Client: The target is a DUF7674 domain-containing protein from Pseudomonadota: MQTNSAFYLAARARFPDFAEKADRKYFEYWDEQPRAEGAYGWFESAANALNAEMKREGDLAGCSEFFEFVDSIFASASEEVRRCIDVSFVENLFWQVPPAKAAAYWNKLPPQLQALYVGFHNRPPI

The starting nanobody, numbered sequentially along its chain, is: QVQLQESGGGLVQAGGSLRLSCAASGNTYGLNSMGWYRQAPGKEREFVAAIFRFGYTRYADSVKGRFTISRDNAKNTVYLQMNSLKPEDTAVYYCASPFFGYWGQGTQVTVSS

Computed backbone of the complex, before any changes:
């Protein structure tokens, strides 16, 4: 995976229902529909949509599948895509999610992505 | 907590320029996205421009080519350079970190014909 635009298009193709949720978060902030050139900012909105799912304690299996997808991309990604995963997506996960609600989702987050989170926040969200 | 404070507003002639500043203070570590919004009298608040880390930016169609958003991470400050101003740009301008829910108090921009 070489570009944020390609990563964005792949995520939307595989997870259309989740992408719709992320698109609504993106529109709330930026008053426009996301496009491939806005891919970096879209992954912040994707993290926000996941945080909302965690707060409502919904769709753990779907969130886990999305985490595995992101992990599979990270291993062989370019620096551009790794930076997007690290900063736009992972840094923003679990924002304002109570630790008790975060725990199940944290346990499904692959170890490499957990390490990115702890590397920035200096602690897990649980 | 983060506090956002706008400055640089004022009265300007149509075709003129202004530069708005948004100083962030408090626990500002990790702020990824910042934005400018505006609200004219009798209208809903609308998006103007966004800046993310690594130089990514977005603009409302109504301001593309006239406005430029930038940030100085060392000063924890976001700027909005507004060129070729029109009376339709008259509004209170707000700086925000919308992901985290932080909003400034606003600065008035008035463009006279």
């Amino acid at each position: 995976m070489q570009t944020n635009s390609a990563f964005y298009l792949a995520a939307r193709a595989r997870f259309p229902d989740f992408a719709e949720k992320a698109d609504r978060k993106y529109f709330e902030y930026w008053d426009e529909q996301p496009r491939a050139e806005g891919a970096y900012g879209w992954f912040e909105s994707a993290a926000n949509a996941l945080n909302a799912e965690m707060k409502r304690e919904g769709d753990l299996a779907g969130c886990s599948e999305f985490f595995e997808f992101v992990d599979s991309i990270f291993a062989s990604a370019s620096e551009e895509v790794r930076r997007c995963i690290d900063v736009s997506f992972v840094e923003n996960l679990f924002w304002q999610v109570p630790p008790a609600k975060a725990a199940a989702y944290w346990n499904k987050l692959p170890p490499q992505l957990q390490a990115l989170y702890v590397g920035f926040h200096n602690r897990p969200p649980i | 907590q983060v506090q956002l404070q706008e400055s640089g507003g004022g009265l300007v002639q149509a075709g003129g320029s202004l530069r708005l500043s948004c100083a962030a203070s408090g626990n500002t570590y990790g702020l990824n996205s910042m934005g400018w919004y505006r609200q004219a009298p009798g209208k809903e608040r609308e998006f103007v421009a966004a800046i993310f880390r690594f130089g990514y930016t977005r603009y409302a169609d109504s301001v593309k080519g006239r406005f430029t958003i930038s940030r100085d991470n060392a000063k924890n400050t976001v700027y909005l350079q507004m060129n070729s101003l029109k009376p339709e740009d008259t509004a209170v301008y707000y700086c925000a970190s919308p992901f985290f829910g932080y909003w400034g108090q606003g600065t008035q921009v008035t463009v006279s014909s």

Consultant: None of these binders has been made or tested, so every structure and binding effect is a prediction.

Client: What does swapping the binder's phenylalanine 54 to leucine do?

Consultant: It ranks worse, so the starting design remains the parent. In the CDR2 loop, both side chains lie against target Tyr40, Arg83 and Val87, so the contacts alone don't explain the drop.

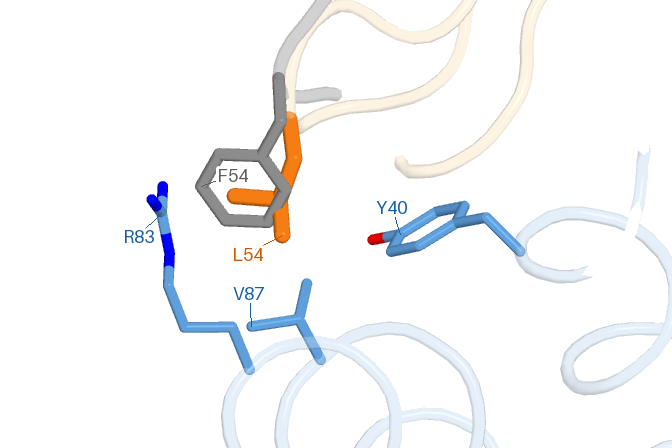
Phenylalanine 54 to leucine near Tyr40, Arg83 and Val87, with the old side chain gray, the new one orange and target residues blue. These views use one predicted model apiece and draw its polar contacts as dashes; the text goes by what most predictions agree on, which may be fewer bonds.

Client: And phenylalanine 52 to tyrosine, in the same loop?

Consultant: That is a large predicted loss. Phe52 nestles against target Trp30, Tyr40 and Gly41, while the mutant cannot be placed reliably. Perhaps the added hydroxyl finds no room or partner there.

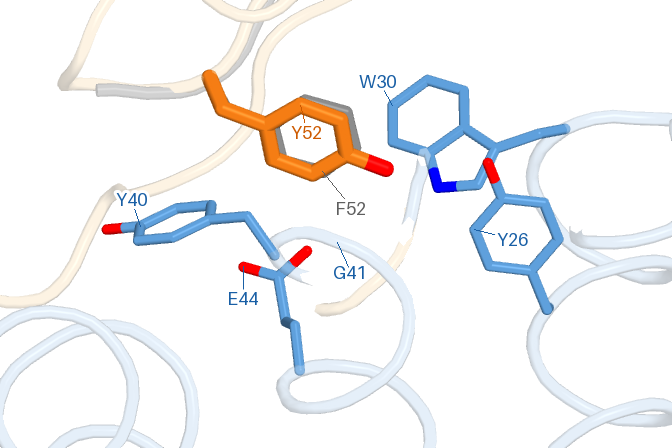
Phenylalanine 52 to tyrosine near target Trp30, Tyr40 and Gly41.

Client: How about arginine 58 to lysine with proline 98 to leucine?

Consultant: The pair ranks far worse. In the parent, Arg58 forms a salt bridge with target Glu32, and Pro98 in CDR3 rests on target Tyr29 and Trp30. The mutant's position is uncertain, and this result cannot separate the swaps.

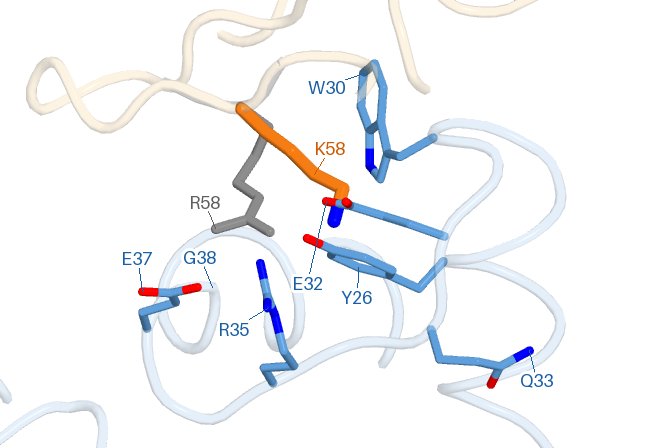
Arginine 58 to lysine, laid onto the parent's pose near target Glu32 and Arg35.

Client: Serine 33 to leucine, together with tyrosine 56 to arginine?

Consultant: This is expected to be a much weaker binder. Ser33 in CDR1 touches target Trp30 and hydrogen-bonds to Glu44, while Tyr56 bonds to target Asn4 and leans on Tyr40. No dependable binding arrangement emerges for the mutant, and either swap could be responsible.

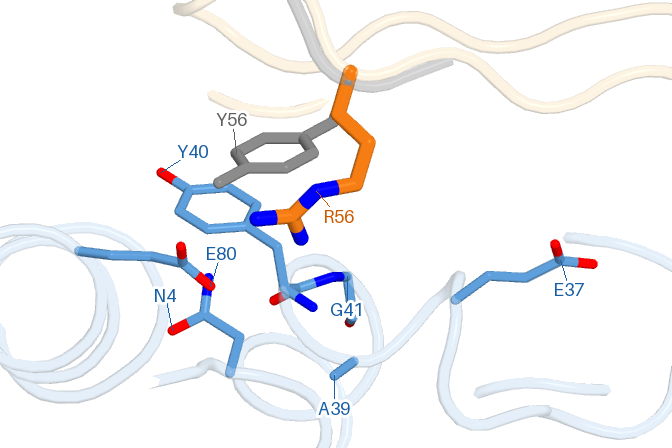
Tyrosine 56 to arginine, laid onto the parent's pose near target Asn4 and Tyr40.

Client: What happens with phenylalanine 100 to lysine?

Consultant: It is a predicted gain, and this mutant becomes the parent. Like the ring it replaces in CDR3, lysine lies against target Trp95, and binder Ser33 adds a backbone hydrogen bond to target Glu44. A long, positively charged side chain may suit tryptophan's electron-rich ring.

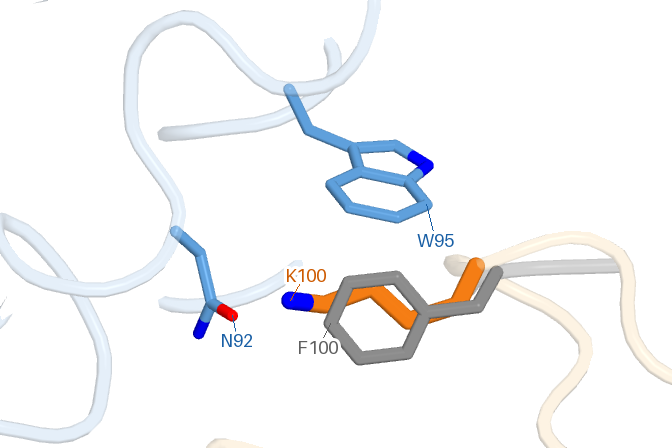
Phenylalanine 100 to lysine near target Asn92 and Trp95.

Client: Asparagine 32 to aspartate, plus phenylalanine 99 to leucine?

Consultant: Together they are predicted to weaken binding. Asn32 in CDR1 bonds to the backbone of target Val87; aspartate bonds to Asn92 instead and brings negative charge near Glu44 and Glu91. Leu99 keeps target Tyr29, Glu44 and Asn48 but loses Asn92 and Trp95, and binder Ser33 loses its backbone bond. Repulsion and reduced packing are both plausible causes.

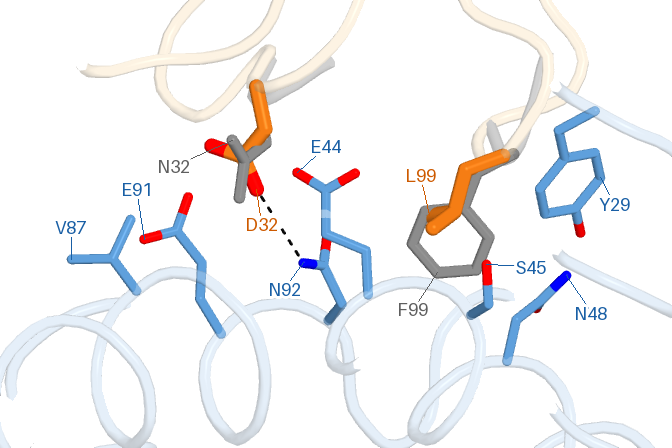
Asparagine 32 to aspartate and phenylalanine 99 to leucine near target Tyr29, Glu44, Glu91 and Asn92.

Client: What about phenylalanine 52 to tryptophan with phenylalanine 54 to leucine?

Consultant: This combination is expected to enhance affinity, and both swaps join Lys100 in the parent. Trp52 keeps target Trp30, Tyr40 and Gly41 and adds a hydrogen bond to Glu44, which its ring NH can donate and phenylalanine cannot. Leu54 touches target Tyr40 and Val87 but not Arg83, and binder Arg53 leaves Val87. Leu54 alone ranks worse in the starting design, which hints at Trp52, but the gain is only shown for the pair.

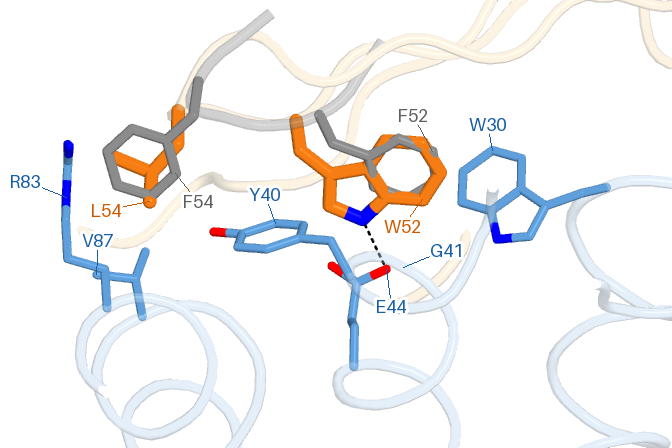
Phenylalanine 52 to tryptophan and phenylalanine 54 to leucine near target Trp30, Tyr40, Glu44 and Val87.

Client: Suppose we combine serine 33 to alanine with leucine 54 to phenylalanine?

Consultant: The mutant ranks far worse. Ala33 still touches target Trp30 but lacks serine's hydroxyl and loses its bonds to Glu44, while Phe54 regains target Arg83. Binder Asn32 shifts from target Val87 to Tyr40 and Glu44, and binder Tyr29 and Tyr56 lose hydrogen bonds. The missing hydroxyl may matter, though it isn't isolated.

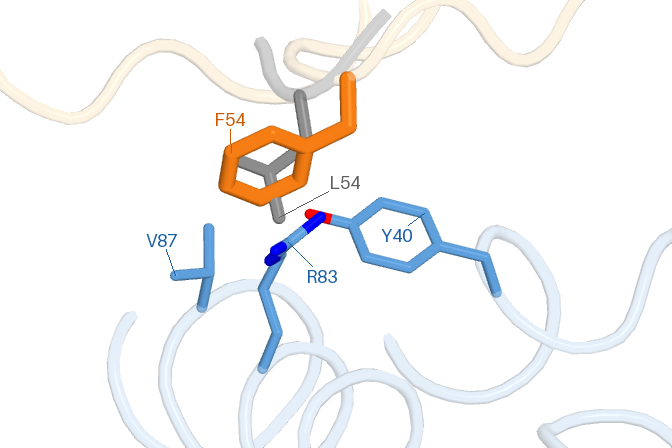
Leucine 54 to phenylalanine near target Tyr40, Arg83 and Val87.

Client: Glycine 30 to serine?

Consultant: No real change is predicted, so the parent stays. This CDR1 position only grazes the target, at Glu91 and Phe120 before and Trp95 after. Binder Lys100 gains a bond to target Asn92 while binder Phe99 loses Trp95, possibly an even trade.

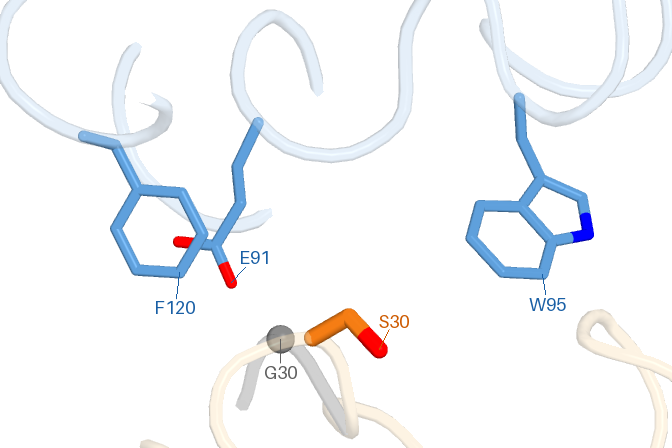
Glycine 30 to serine near target Glu91, Trp95 and Phe120.

Client: How does tyrosine 59 to aspartate with proline 98 to phenylalanine fare?

Consultant: It is expected to reduce affinity sharply. Position 59 makes no lasting contact either way. Phe98 meets target Glu28 and Tyr29, giving up proline's contact with Trp30. Binder Tyr29 slides from target Phe120 to His121, and binder Ser33 and Phe47 lose contacts too. A bulky ring may displace the binder, though aspartate could act indirectly.

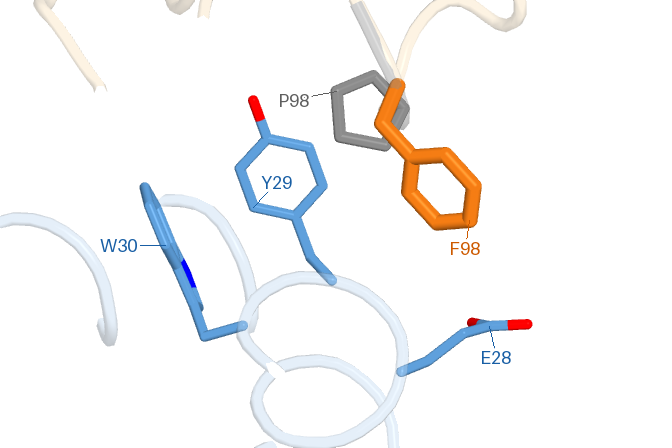
Proline 98 to phenylalanine near target Glu28, Tyr29 and Trp30.

Client: Tyrosine 29 to aspartate, along with leucine 54 to isoleucine?

Consultant: That is a predicted loss. Binder Tyr29 lies against target Phe120 and bonds to its backbone, whereas the short, charged aspartate finds no stable partner. Ile54 keeps target Tyr40 but trades Val87 for Arg83, and binder Tyr56 switches its bond from target Asn4 to the Glu37 backbone. Either swap may contribute.

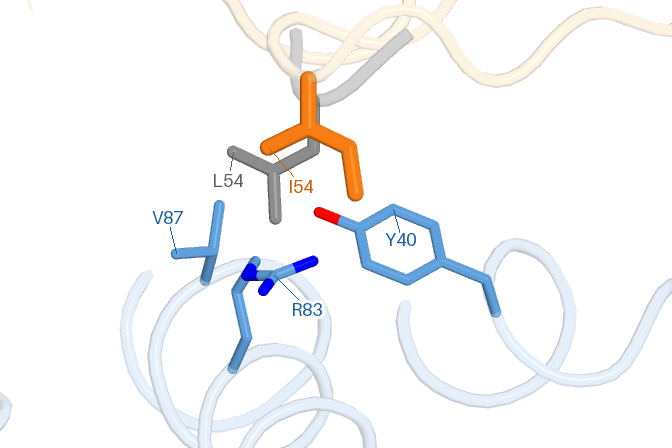
Leucine 54 to isoleucine, from the double mutant, near target Tyr40, Arg83 and Val87.

Client: And leucine 54 to isoleucine alone?

Consultant: It also ranks worse. Isoleucine retains target Tyr40 but loses Val87, while binder Tyr56 lets go of target Asn4 and binder Phe99 of Trp95. Branching closer to the backbone probably fits this spot less well.

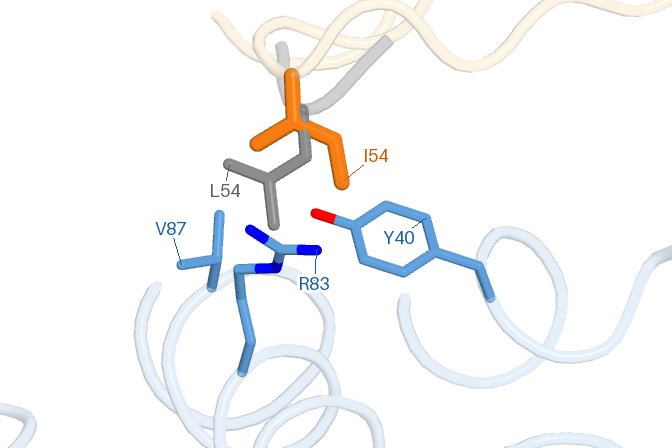
Leucine 54 to isoleucine near target Tyr40, Arg83 and Val87.

Client: Phenylalanine 99 to methionine?

Consultant: Predicted binding is about the same, and the parent is kept. Methionine preserves contact with target Tyr29, Glu44, Asn48 and Asn92, missing only Trp95. A flexible hydrophobic chain can apparently stand in for the ring.

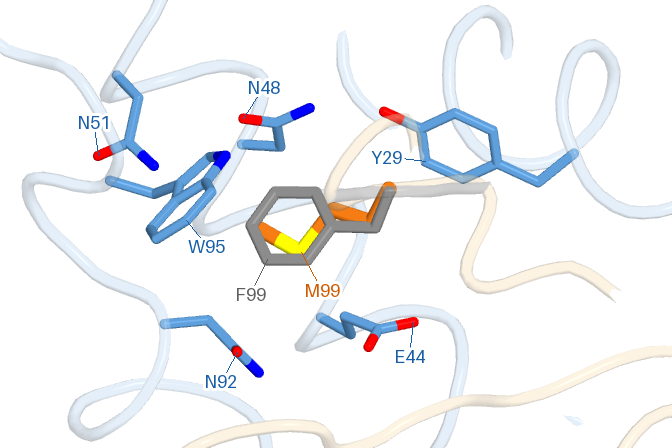
Phenylalanine 99 to methionine near target Tyr29, Glu44, Asn48, Asn92 and Trp95.

Client: What does arginine 58 to lysine do by itself?

Consultant: It ranks about level with the parent and isn't carried forward. Lysine keeps the salt bridge to target Glu32, avoids the like charge of Arg35, bonds to Tyr26 and touches Trp30, all without a clear benefit. That points to Leu98 in the earlier pairing, although the parent differs.

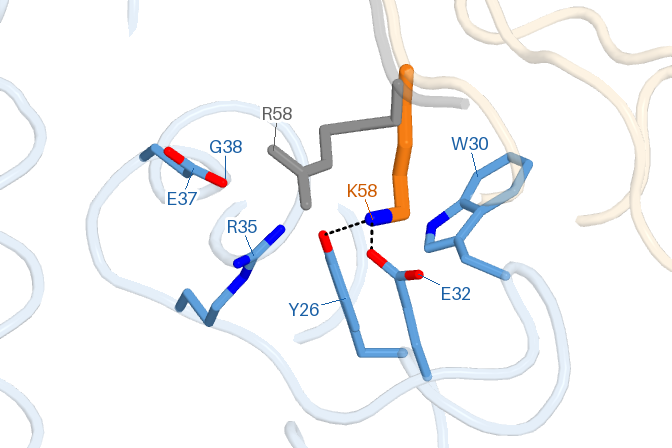
Arginine 58 to lysine near target Tyr26, Trp30, Glu32 and Arg35.

Client: Asparagine 32 to arginine with tyrosine 102 to lysine?

Consultant: Binding is predicted to weaken greatly. In this parent, Asn32 bonds to target Glu91 and the Val87 backbone. Arginine forms a salt bridge with Glu91 and bonds to Asn92, but abandons Val87. Lys102 in CDR3 loses tyrosine's faint touch on target Trp95, binder Tyr29 leaves target Phe120 for His121, and binder Phe47 loses its bond to target Asp31. The salt bridge seemingly cannot offset the pair's disruption.

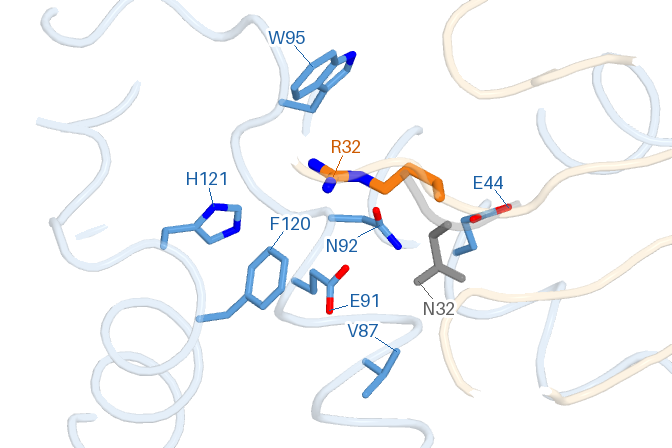
Asparagine 32 to arginine near target Val87, Glu91 and Asn92.

Client: Lysine 100 to alanine?

Consultant: This mutant is expected to be a weaker binder. Alanine still touches target Trp95 and even adds a backbone hydrogen bond to it. That suggests lysine contributes through its length or charge, beyond simply replacing phenylalanine.

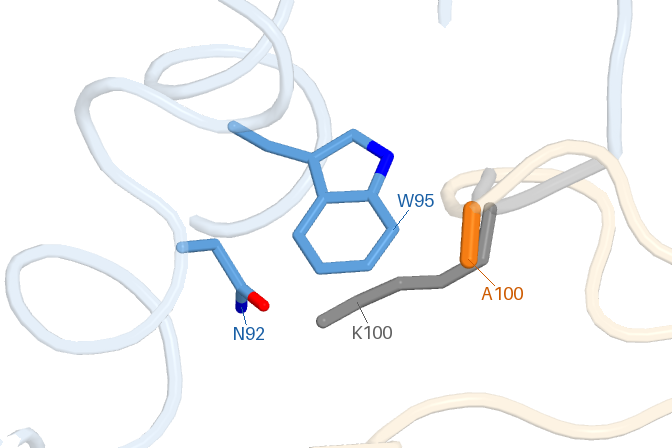
Lysine 100 to alanine near target Asn92 and Trp95.

Client: What about asparagine 32 to glycine plus leucine 54 to arginine?

Consultant: The predicted loss is large. Glycine gives up the bonds to target Val87 and Glu91, only brushing Glu44 and Asn92. Arg54 keeps target Val87 but leaves Tyr40 and sits against the like-charged Arg83. Binder Tyr56 and Phe99 also lose target Asn4 and Trp95, respectively. Both swaps look unfavorable, and their shares are unknown.

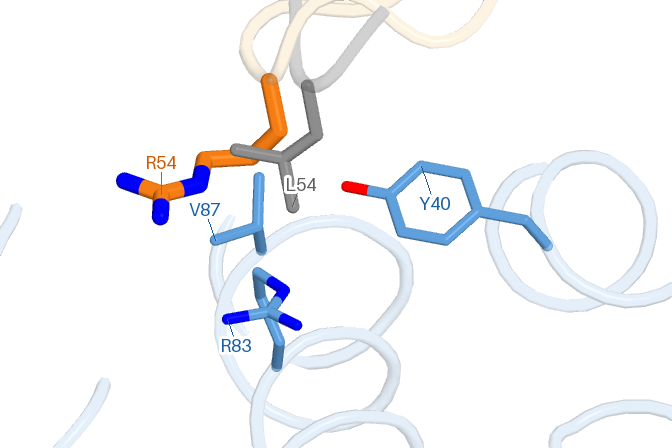
Leucine 54 to arginine near target Tyr40, Arg83 and Val87.

Client: Tryptophan 52 to leucine?

Consultant: It ranks far worse. Leucine reaches only target Tyr40, losing Trp30, Gly41 and the bond to Glu44. Binder Phe47 and Tyr56 lose hydrogen bonds, and new contacts from binder Arg58 and Lys100 don't compensate. The site seems to need a broad ring, though tyrosine shows that not every ring suits it.

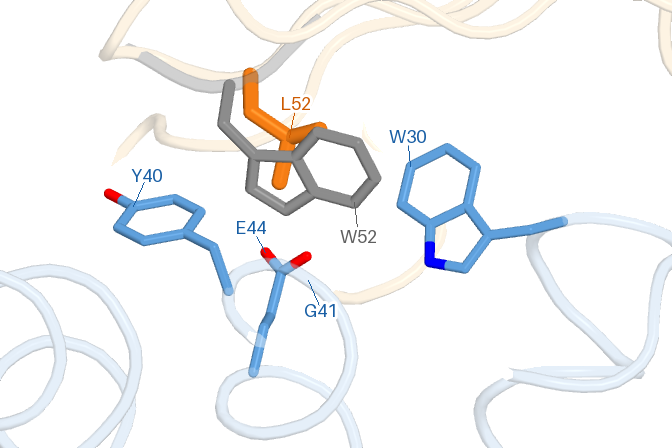
Tryptophan 52 to leucine near target Trp30, Tyr40, Gly41 and Glu44.

Client: And asparagine 32 to isoleucine?

Consultant: That is expected to reduce affinity greatly. Isoleucine presses against target Val87, Glu91, Asn92 and Phe120, but its side chain cannot replace asparagine's hydrogen bonds. Binder Ser33 loses target Trp30 and its backbone bond to Glu44, and binder Phe47 its bond to Asp31. Specific polar pairing appears to matter more here than added packing.

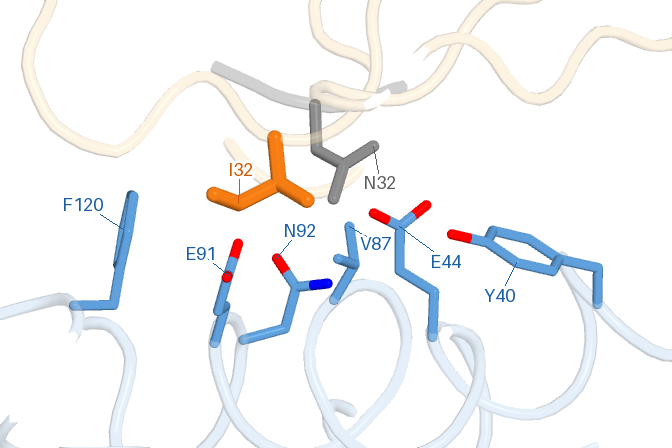
Asparagine 32 to isoleucine near target Val87, Glu91, Asn92 and Phe120.

Client: Which design comes out best overall?

Consultant: The parent carrying Trp52, Leu54 and Lys100 ranks far better than the start, with a confidently predicted interface. Its sequence is: QVQLQESGGGLVQAGGSLRLSCAASGNTYGLNSMGWYRQAPGKEREFVAAIWRLGYTRYADSVKGRFTISRDNAKNTVYLQMNSLKPEDTAVYYCASPFKGYWGQGTQVTVSS

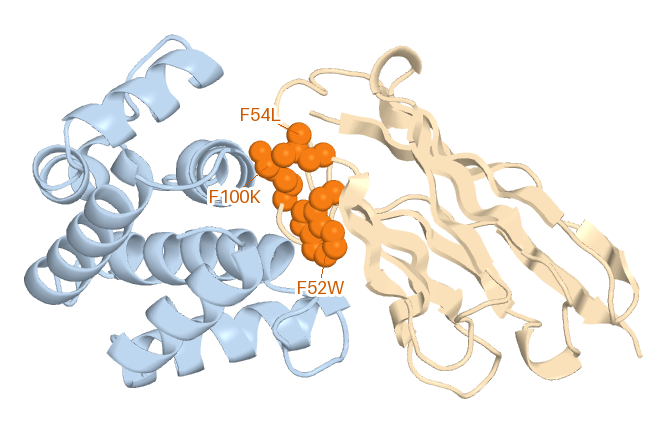
The final complex, with the target pale blue, the binder pale orange and side chains that differ from the start as orange spheres.

Client: So what does this target want from a binder?

Consultant: The predictions favor covering target Trp30 and Tyr40 while supplying hydrogen bonds to Glu44 and Glu91. On the binder, that means tryptophan at 52, with leucine beside it at 54, and the small polar Asn32 and Ser33. They also favor lysine at 100 against target Trp95, phenylalanine or methionine at 99, and arginine or lysine at 58 facing target Glu32.

The best model further relies on binder Tyr29 against target Phe120, Arg53 paired with target Glu91, Tyr56 and Pro98 against target aromatic rings, and framework Tyr37 and Phe47, though none is swapped alone.

The predictions argue against tyrosine or leucine at 52, isoleucine at 32 or 54, and alanine at 100. Less certainly, since these come from paired swaps, they disfavor bulk at 98, replacing Ser33, and like charges at 32 or 54 facing target Glu91 or Arg83.